The target is the N-terminal region of a bacterial MaoC-like dehydratase domain-containing protein. Its binding site centers on a β-strand available for backbone pairing, flanked by a helical patch rich in nonpolar side chains and a positively charged loop.

Target sequence: MLSEEDLNDKVGYQLPGGEYLLEPYKNWLTNDAVGAPNESSELAHPMFCYYGALASMGLSLEEFFAVFDASSDDGVMFGEAEIDIRRPLNPGSTYTVAGQVTGAIRKNSRKLGVFDLVDFELVLHDGDELVGVSRNSFIFPRELNNDYE

Starting design, an 81-residue minibinder: GRLRVFRIDPSKRPRIVIRRPDIDGDSDDIEIEVEVDGKTYRVILKNADIDVSESDDGVSLTVTSKDDGDSVKILLARPKQ

Predicted starting complex, target first:
């Protein structure tokens, strides 16, 4: 487990980044079979931004967790997300993904005990054009929660 | 439980926020805020889990209350051509 000082020093850590190709074939195989008989053409652009950013941040989730001395076996949890899209993504286009850790703080709660809250930001560009931002957090449990029962 | 589906017009430059308002406390409540076309929609799900599912159709994010099974789904749609 990282010391609190080592955790705090992760703020500003630059993710390797990468490229995200939004493939036309996958998108055009879609149908409306996800649960409901919905005919809406509304696009969840933020979800492609979210997915593409995480898929192309330059390290796997396990590698990300390892930066914080954790693995998926430690019960890392999804924290918060903010998805801010500037325009629709185009199938067949390639976007550049860049990111950094923007927050890393140790906290305590009755339910989780000691945990680390890590915020990171991923941005997508089409050339020089900013097309989307995904601000995310992970919760890293750092002790067994049953101590509070 | 009941399912609510947000269908979002991407041309309106939507913003989606998922918050845990009591992250420091005892509650697993999740708040979903969707801002689109000058309107804000807000839903709070008590004692909820977040599930992200990937398929050939794209990605969906579903938040489900463990208390009553009420859920919210942010639905992926085909990108415009």

Every structure and binding outcome described here was predicted by computer, not measured.

At the start, the binder's second strand lay alongside the target strand, with backbone hydrogen bonds from binder Pro14, Ile16 and Ile18 to target Ile85, Ile83 and Ala81, respectively. In the following loop, binder Asp24, Asp26 and Asp28 formed salt bridges with target Lys107, Arg110 and Lys111. Each round made one or more replacements in the best binder so far, called the reference, and was judged against it.

## Round 1: p.Ile8Phe

The replacement p.Ile8Phe, in the binder's first strand, left predicted binding about the same. Isoleucine had made no consistent contact, whereas the larger phenylalanine reached target His45 and Pro46. The binder also shifted, and its Glu54 stopped resting against target Tyr51, so the gain and loss may have canceled. The starting design remained the reference.

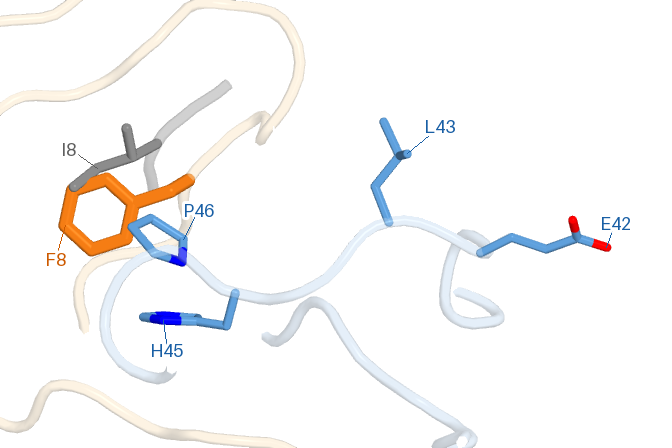
The site of p.Ile8Phe, with the old side chain in gray, the new one in orange, and target Glu42, Leu43, His45 and Pro46 in blue. Throughout, dashed lines are the polar contacts of just the one model drawn; the discussion ignores those that don't recur across predictions.

## Round 2: p.Arg19Asp

With p.Arg19Asp, in the second strand, the design scored far below the reference. Arginine had only grazed target Glu80, yet the aspartate variant could not be placed reliably on the target. A negative charge beside that glutamate may have been repelled, and aspartate is also poorly suited to β-strands.

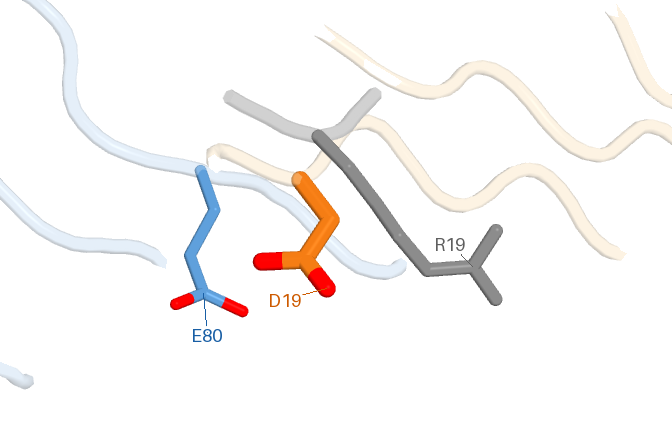
The replacement p.Arg19Asp beside target Glu80.

## Round 3: p.Arg20Tyr

Predicted binding was far weaker after p.Arg20Tyr, in the loop following the second strand. Arginine had hydrogen-bonded to the backbone of target Phe78 and lain against Gly79, Glu80 and Ile139, while its own backbone bonded to Glu80. Tyrosine yielded no dependable arrangement of the complex. Its rigid ring probably could not reproduce arginine's flexible reach and hydrogen bonding.

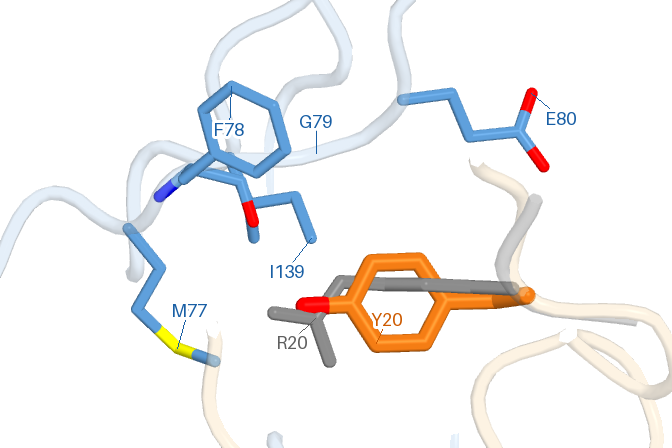
The p.Arg20Tyr variant laid onto the earlier design's pose, with target Phe78, Gly79, Glu80 and Ile139.

## Round 4: p.Ile16Glu

In the middle of the second strand, p.Ile16Glu made the design far less likely to bind, by the model. Isoleucine had combined a backbone bond to target Ile83 with nonpolar contact to target Pro46. With glutamate, the binder's position was uncertain, plausibly because burying a charge in these nonpolar surroundings is costly.

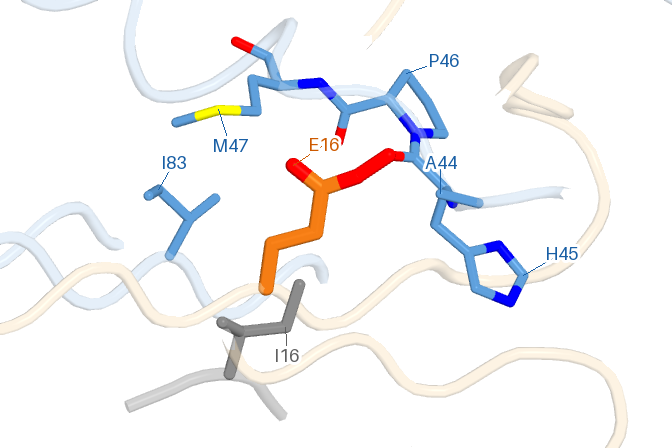
The site of p.Ile16Glu, with target Pro46, Met47 and Ile83.

## Round 5: p.Ile16Asn

An uncharged replacement at that position, p.Ile16Asn, scored far below the reference. No trustworthy complex emerged to take the place of isoleucine's contacts with target Pro46 and Ile83. Charge alone therefore could not explain both results, which suggested a need for a nonpolar, strand-favoring side chain.

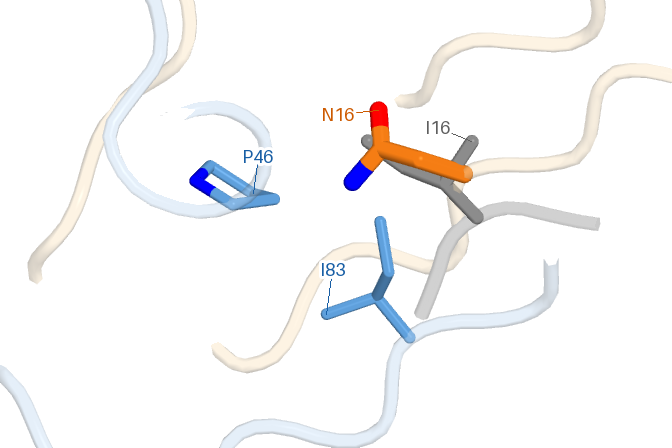
The replacement p.Ile16Asn near target Pro46 and Ile83.

## Round 6: p.Leu61Phe

The sixth-strand replacement p.Leu61Phe strengthened predicted binding. Leucine had scarcely reached target Met47, but phenylalanine settled against target Tyr50, Phe78 and Ile83. The larger ring probably filled this aromatic, nonpolar patch more fully, outweighing a shift that separated binder Pro10 from target Pro88. This design became the reference.

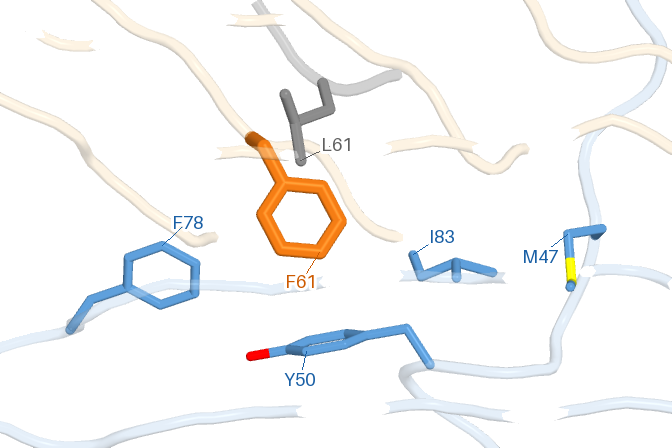
The site of p.Leu61Phe among target Met47, Tyr50, Phe78 and Ile83.

## Round 7: p.Pro10Leu

After p.Pro10Leu, in the loop before the second strand, the design scored below the new reference. Proline had rested on target Pro46, while leucine only brushed that residue and His45. The binder moved and its Arg13 gained contact with target Pro88, apparently too little to offset the loss of proline's fit or rigidity.

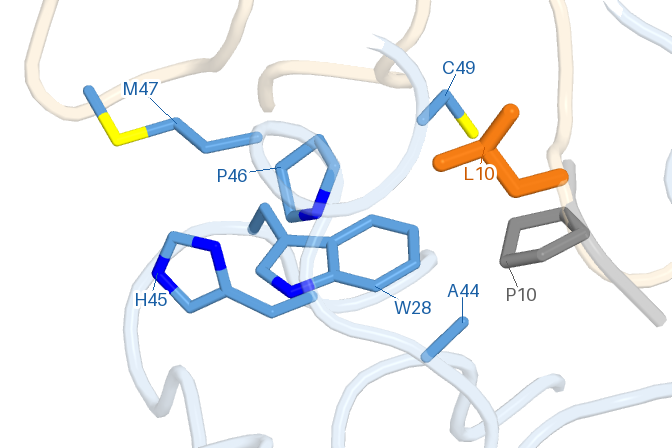
The replacement p.Pro10Leu, with target His45, Pro46 and their neighbors.

## Round 8: p.Arg13Gln

In the same loop, p.Arg13Gln weakened predicted binding. Glutamine preserved both the hydrogen bond to the backbone of target Arg86 and the close contact with that residue, and it also reached target Arg87. These contacts did not explain the decline. Removing a positive charge near target arginines was no guarantee of improvement.

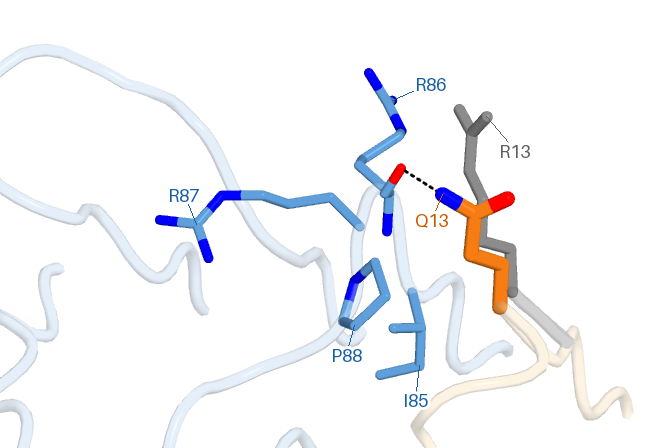
The site of p.Arg13Gln beside target Ile85, Arg86, Arg87 and Pro88.

## Round 9: p.Val36Arg, p.Tyr41Arg and p.Arg78Ile

Together, p.Val36Arg in the third strand, p.Tyr41Arg in the fourth and p.Arg78Ile in the C-terminal loop made binding less likely, by the model. Binder positions 36 and 41 had no lasting target contact before or after. At position 78, glancing contacts with target Trp28 and Pro46 gave way to packing against Phe48.

As the binder shifted, its Ile8 and Pro14 met target Pro46, and its Ile16 met target Met47. However, binder Arg20 lost hydrogen bonds to target Gly79 and Glu80, and binder Phe61 left target Ile83. Those losses may have outweighed the gains, though no single replacement could be blamed. None was kept.

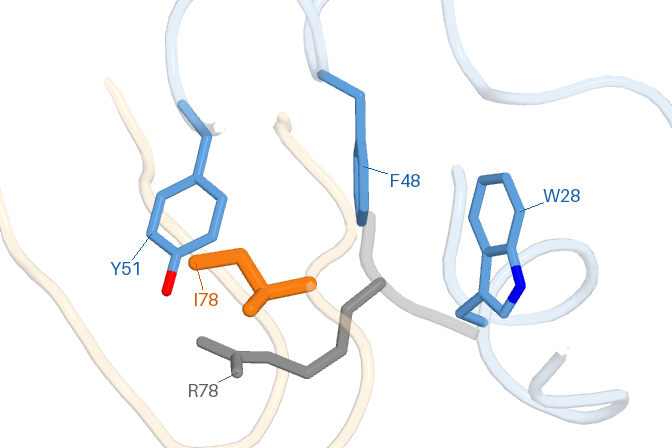
The replacement p.Arg78Ile, with target Trp28, Phe48 and Tyr51.

## Round 10: p.Arg19Gly

The design carrying p.Arg19Gly, in the second strand, scored below the reference. Like arginine, glycine only skimmed the target, now at Phe78 and Gly79 as well as Glu80. A shift brought binder Pro10 against target Pro88, and binder Pro14 and Ile16 against target Pro46. Meanwhile, binder Arg20 lost its bonds to target Gly79 and Glu80, and binder Glu54 lost its packing with target Tyr51. Glycine and aspartate are both poor strand formers, so Arg19 may have helped by holding its neighbor in place.

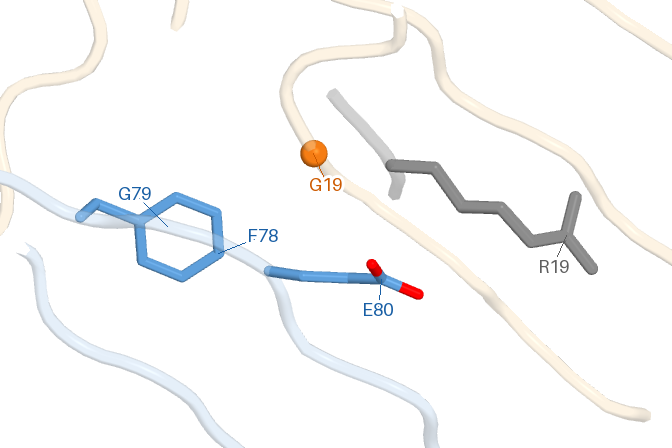
The site of p.Arg19Gly alongside target Phe78, Gly79 and Glu80.

## Round 11: p.Arg13Pro

Predicted binding was weaker with the loop replacement p.Arg13Pro. Proline lay against target Ile85, Arg87 and Pro88 but gave up arginine's packing and hydrogen bond with target Arg86. Binder Phe61 also lost touch with target Ile83. The missing bond may have contributed, but it could not account for glutamine, which had retained it and still fallen short.

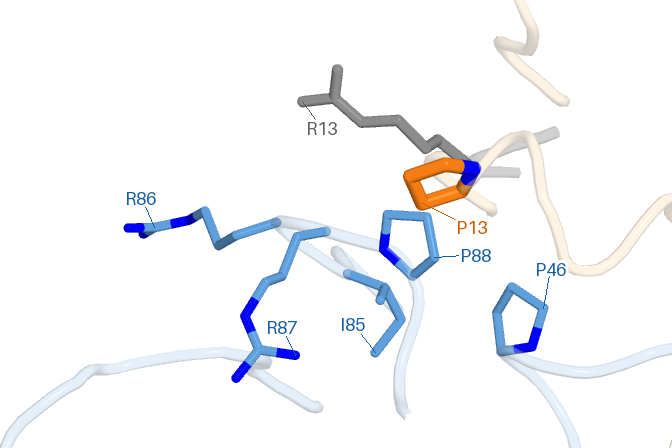
The replacement p.Arg13Pro near target Ile85, Arg86, Arg87 and Pro88.

## Round 12: p.Pro10Leu, p.Pro14Phe and p.Ile16Val

Combining p.Pro10Leu in the loop with p.Pro14Phe and p.Ile16Val in the second strand put the design far above the reference. Phenylalanine kept proline's backbone bond and packing with target Ile85 and extended to target Ile83. Valine maintained the backbone bond to Ile83. Position 10 left target Pro46 and only lightly touched target Tyr20, Leu22 and Leu89.

In the shifted complex, binder Ser11 paired its backbone with target Leu89 and rested on target Pro91. Binder Arg78 met target Tyr25, while binder Glu54 lost its packing with target Tyr51. Removing two prolines may have freed the backbone to pair farther along the target. No replacement could take sole credit, and p.Pro10Leu alone had been unfavorable. All three joined Phe61 in the new reference.

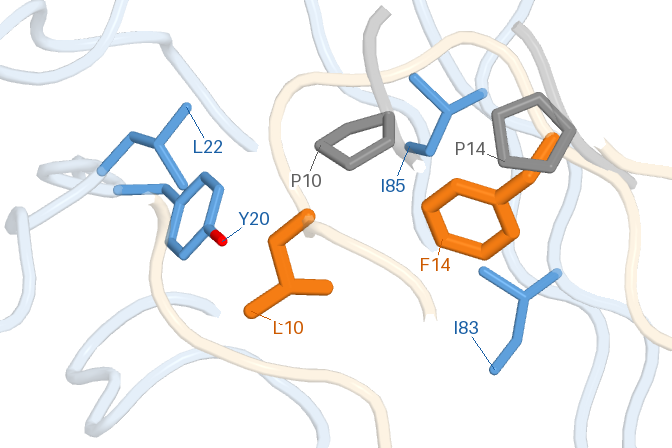
The replacements p.Pro14Phe and p.Pro10Leu, with the old binder laid onto the new pose beside target Tyr20, Leu22, Ile83 and Ile85.

## Round 13: p.Arg13Ile

With p.Arg13Ile, the design was about as likely to bind as the reference, by the model. Isoleucine lost the hydrogen bond to target Arg86 but stayed against Arg86 and Arg87 and added Pro88. Binder Ser11 also gained packing with target Leu89, so extra surface contact may have compensated. Because the surrounding loop had changed, this was not a direct comparison with glutamine or proline. The reference kept Arg13.

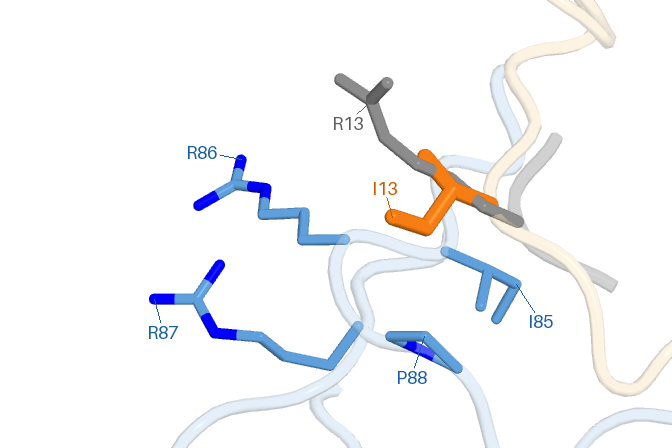
The site of p.Arg13Ile, with target Ile85, Arg86, Arg87 and Pro88.

## Round 14: p.Ile18Tyr

The second-strand replacement p.Ile18Tyr gave weaker predicted binding. Both residues made the same backbone bond to target Ala81, so the contacts offered no explanation. The compact, β-branched isoleucine may simply have suited the strand or the binder's own packing better.

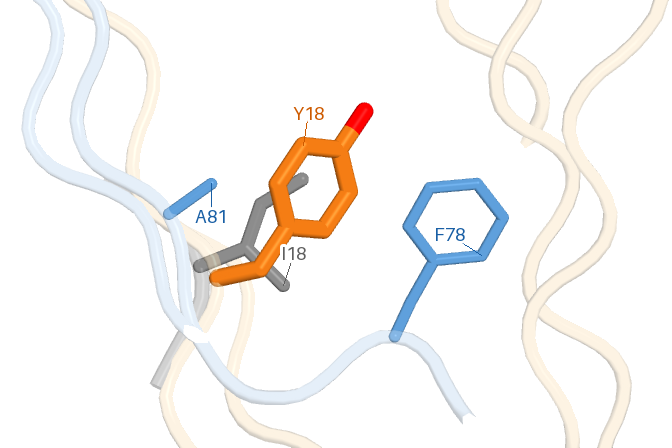
The replacement p.Ile18Tyr near target Phe78 and Ala81.

## Round 15: p.Ser11Ala, p.Ile23Glu and p.Asp57Phe

Three loop replacements, p.Ser11Ala, p.Ile23Glu and p.Asp57Phe, together scored about level with the reference. Alanine preserved serine's backbone bond to target Leu89 and its contact with Pro91. Glutamate traded isoleucine's packing against target Leu117 and Ile139 for a bond from its backbone to target Lys107. Phenylalanine lay against target Tyr25 and Trp28, where aspartate had merely grazed Tyr25.

Elsewhere, binder Asp26 and Arg78 gained hydrogen bonds to the backbones of target Arg110 and Glu23, respectively. Binder Asp24 lost its salt bridge and packing with target Lys107, and binder Asp28 its packing with target Lys111. Gains and losses seemed to balance, and the reference stood.

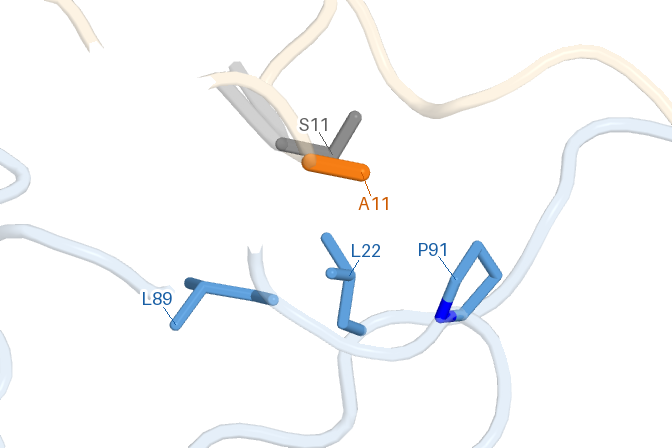
The site of p.Ser11Ala, with target Leu22, Leu89 and Pro91.

## Round 16: p.Ile23Pro

By the model, the loop replacement p.Ile23Pro made binding less likely. Isoleucine had covered target Leu117 and Ile139, whereas proline made only slight contact with target Lys107. Binder Asp24 and Asp28 also lost packing against target Lys107 and Lys111. Proline probably both removed a nonpolar contact and constrained the acidic loop, and it was not kept.

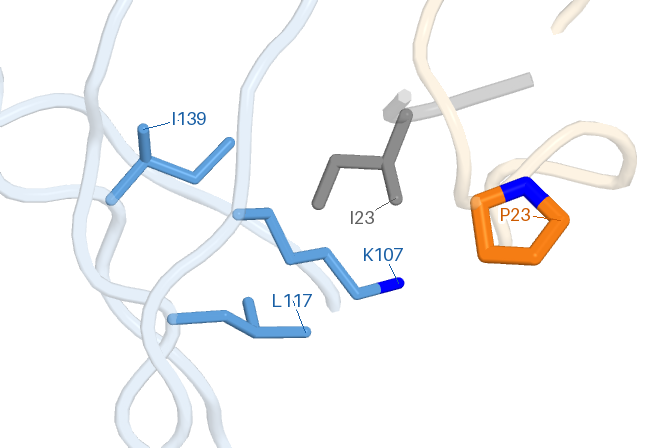
The replacement p.Ile23Pro, with target Lys107, Leu117 and Ile139.

## The final design

The best design was that of round 12, carrying p.Pro10Leu, p.Pro14Phe, p.Ile16Val and p.Leu61Phe. It scored far above the starting design, and its interface was predicted with confidence.

Final sequence: GRLRVFRIDLSKRFRVVIRRPDIDGDSDDIEIEVEVDGKTYRVILKNADIDVSESDDGVSFTVTSKDDGDSVKILLARPKQ

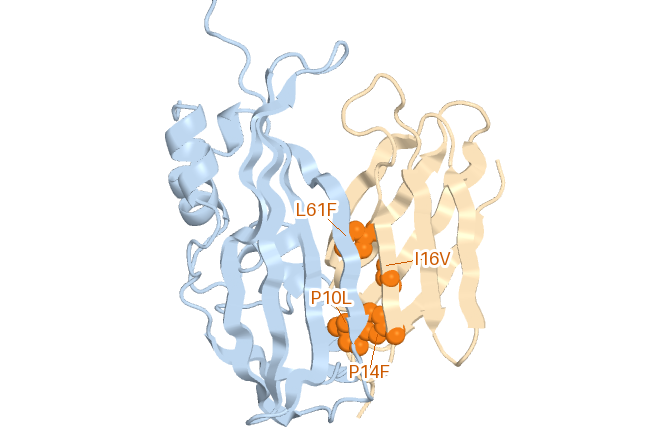
The whole final complex, with the target in pale blue, the binder in pale orange and side chains that differ from the start as orange spheres.

## What this target wants

The predictions favored a binder that paired backbones with the target, through binder positions 11, 14, 16 and 18 opposite target Leu89, Ile85, Ile83 and Ala81. The best combination had phenylalanine at 14 and nonpolar, β-branched residues at 16 and 18, while either serine or alanine made the bond at 11. Beside the strand, the model preferred an aromatic ring at binder position 61, against target Tyr50 and Phe78.

Arginine was favored at binder positions 19 and 20, the latter bonding to the target backbone, and arginine or isoleucine served at 13. The best design also retained nonpolar Ile23 against target Leu117 and Ile139, and aspartates at 24, 26 and 28 facing the target's positive charges, although those aspartates were never replaced.

The predictions argued most strongly against polar or acidic residues at binder position 16, aspartate at 19 and tyrosine at 20. They also disfavored glycine at 19, tyrosine at 18, glutamine or proline at 13, and proline at 23.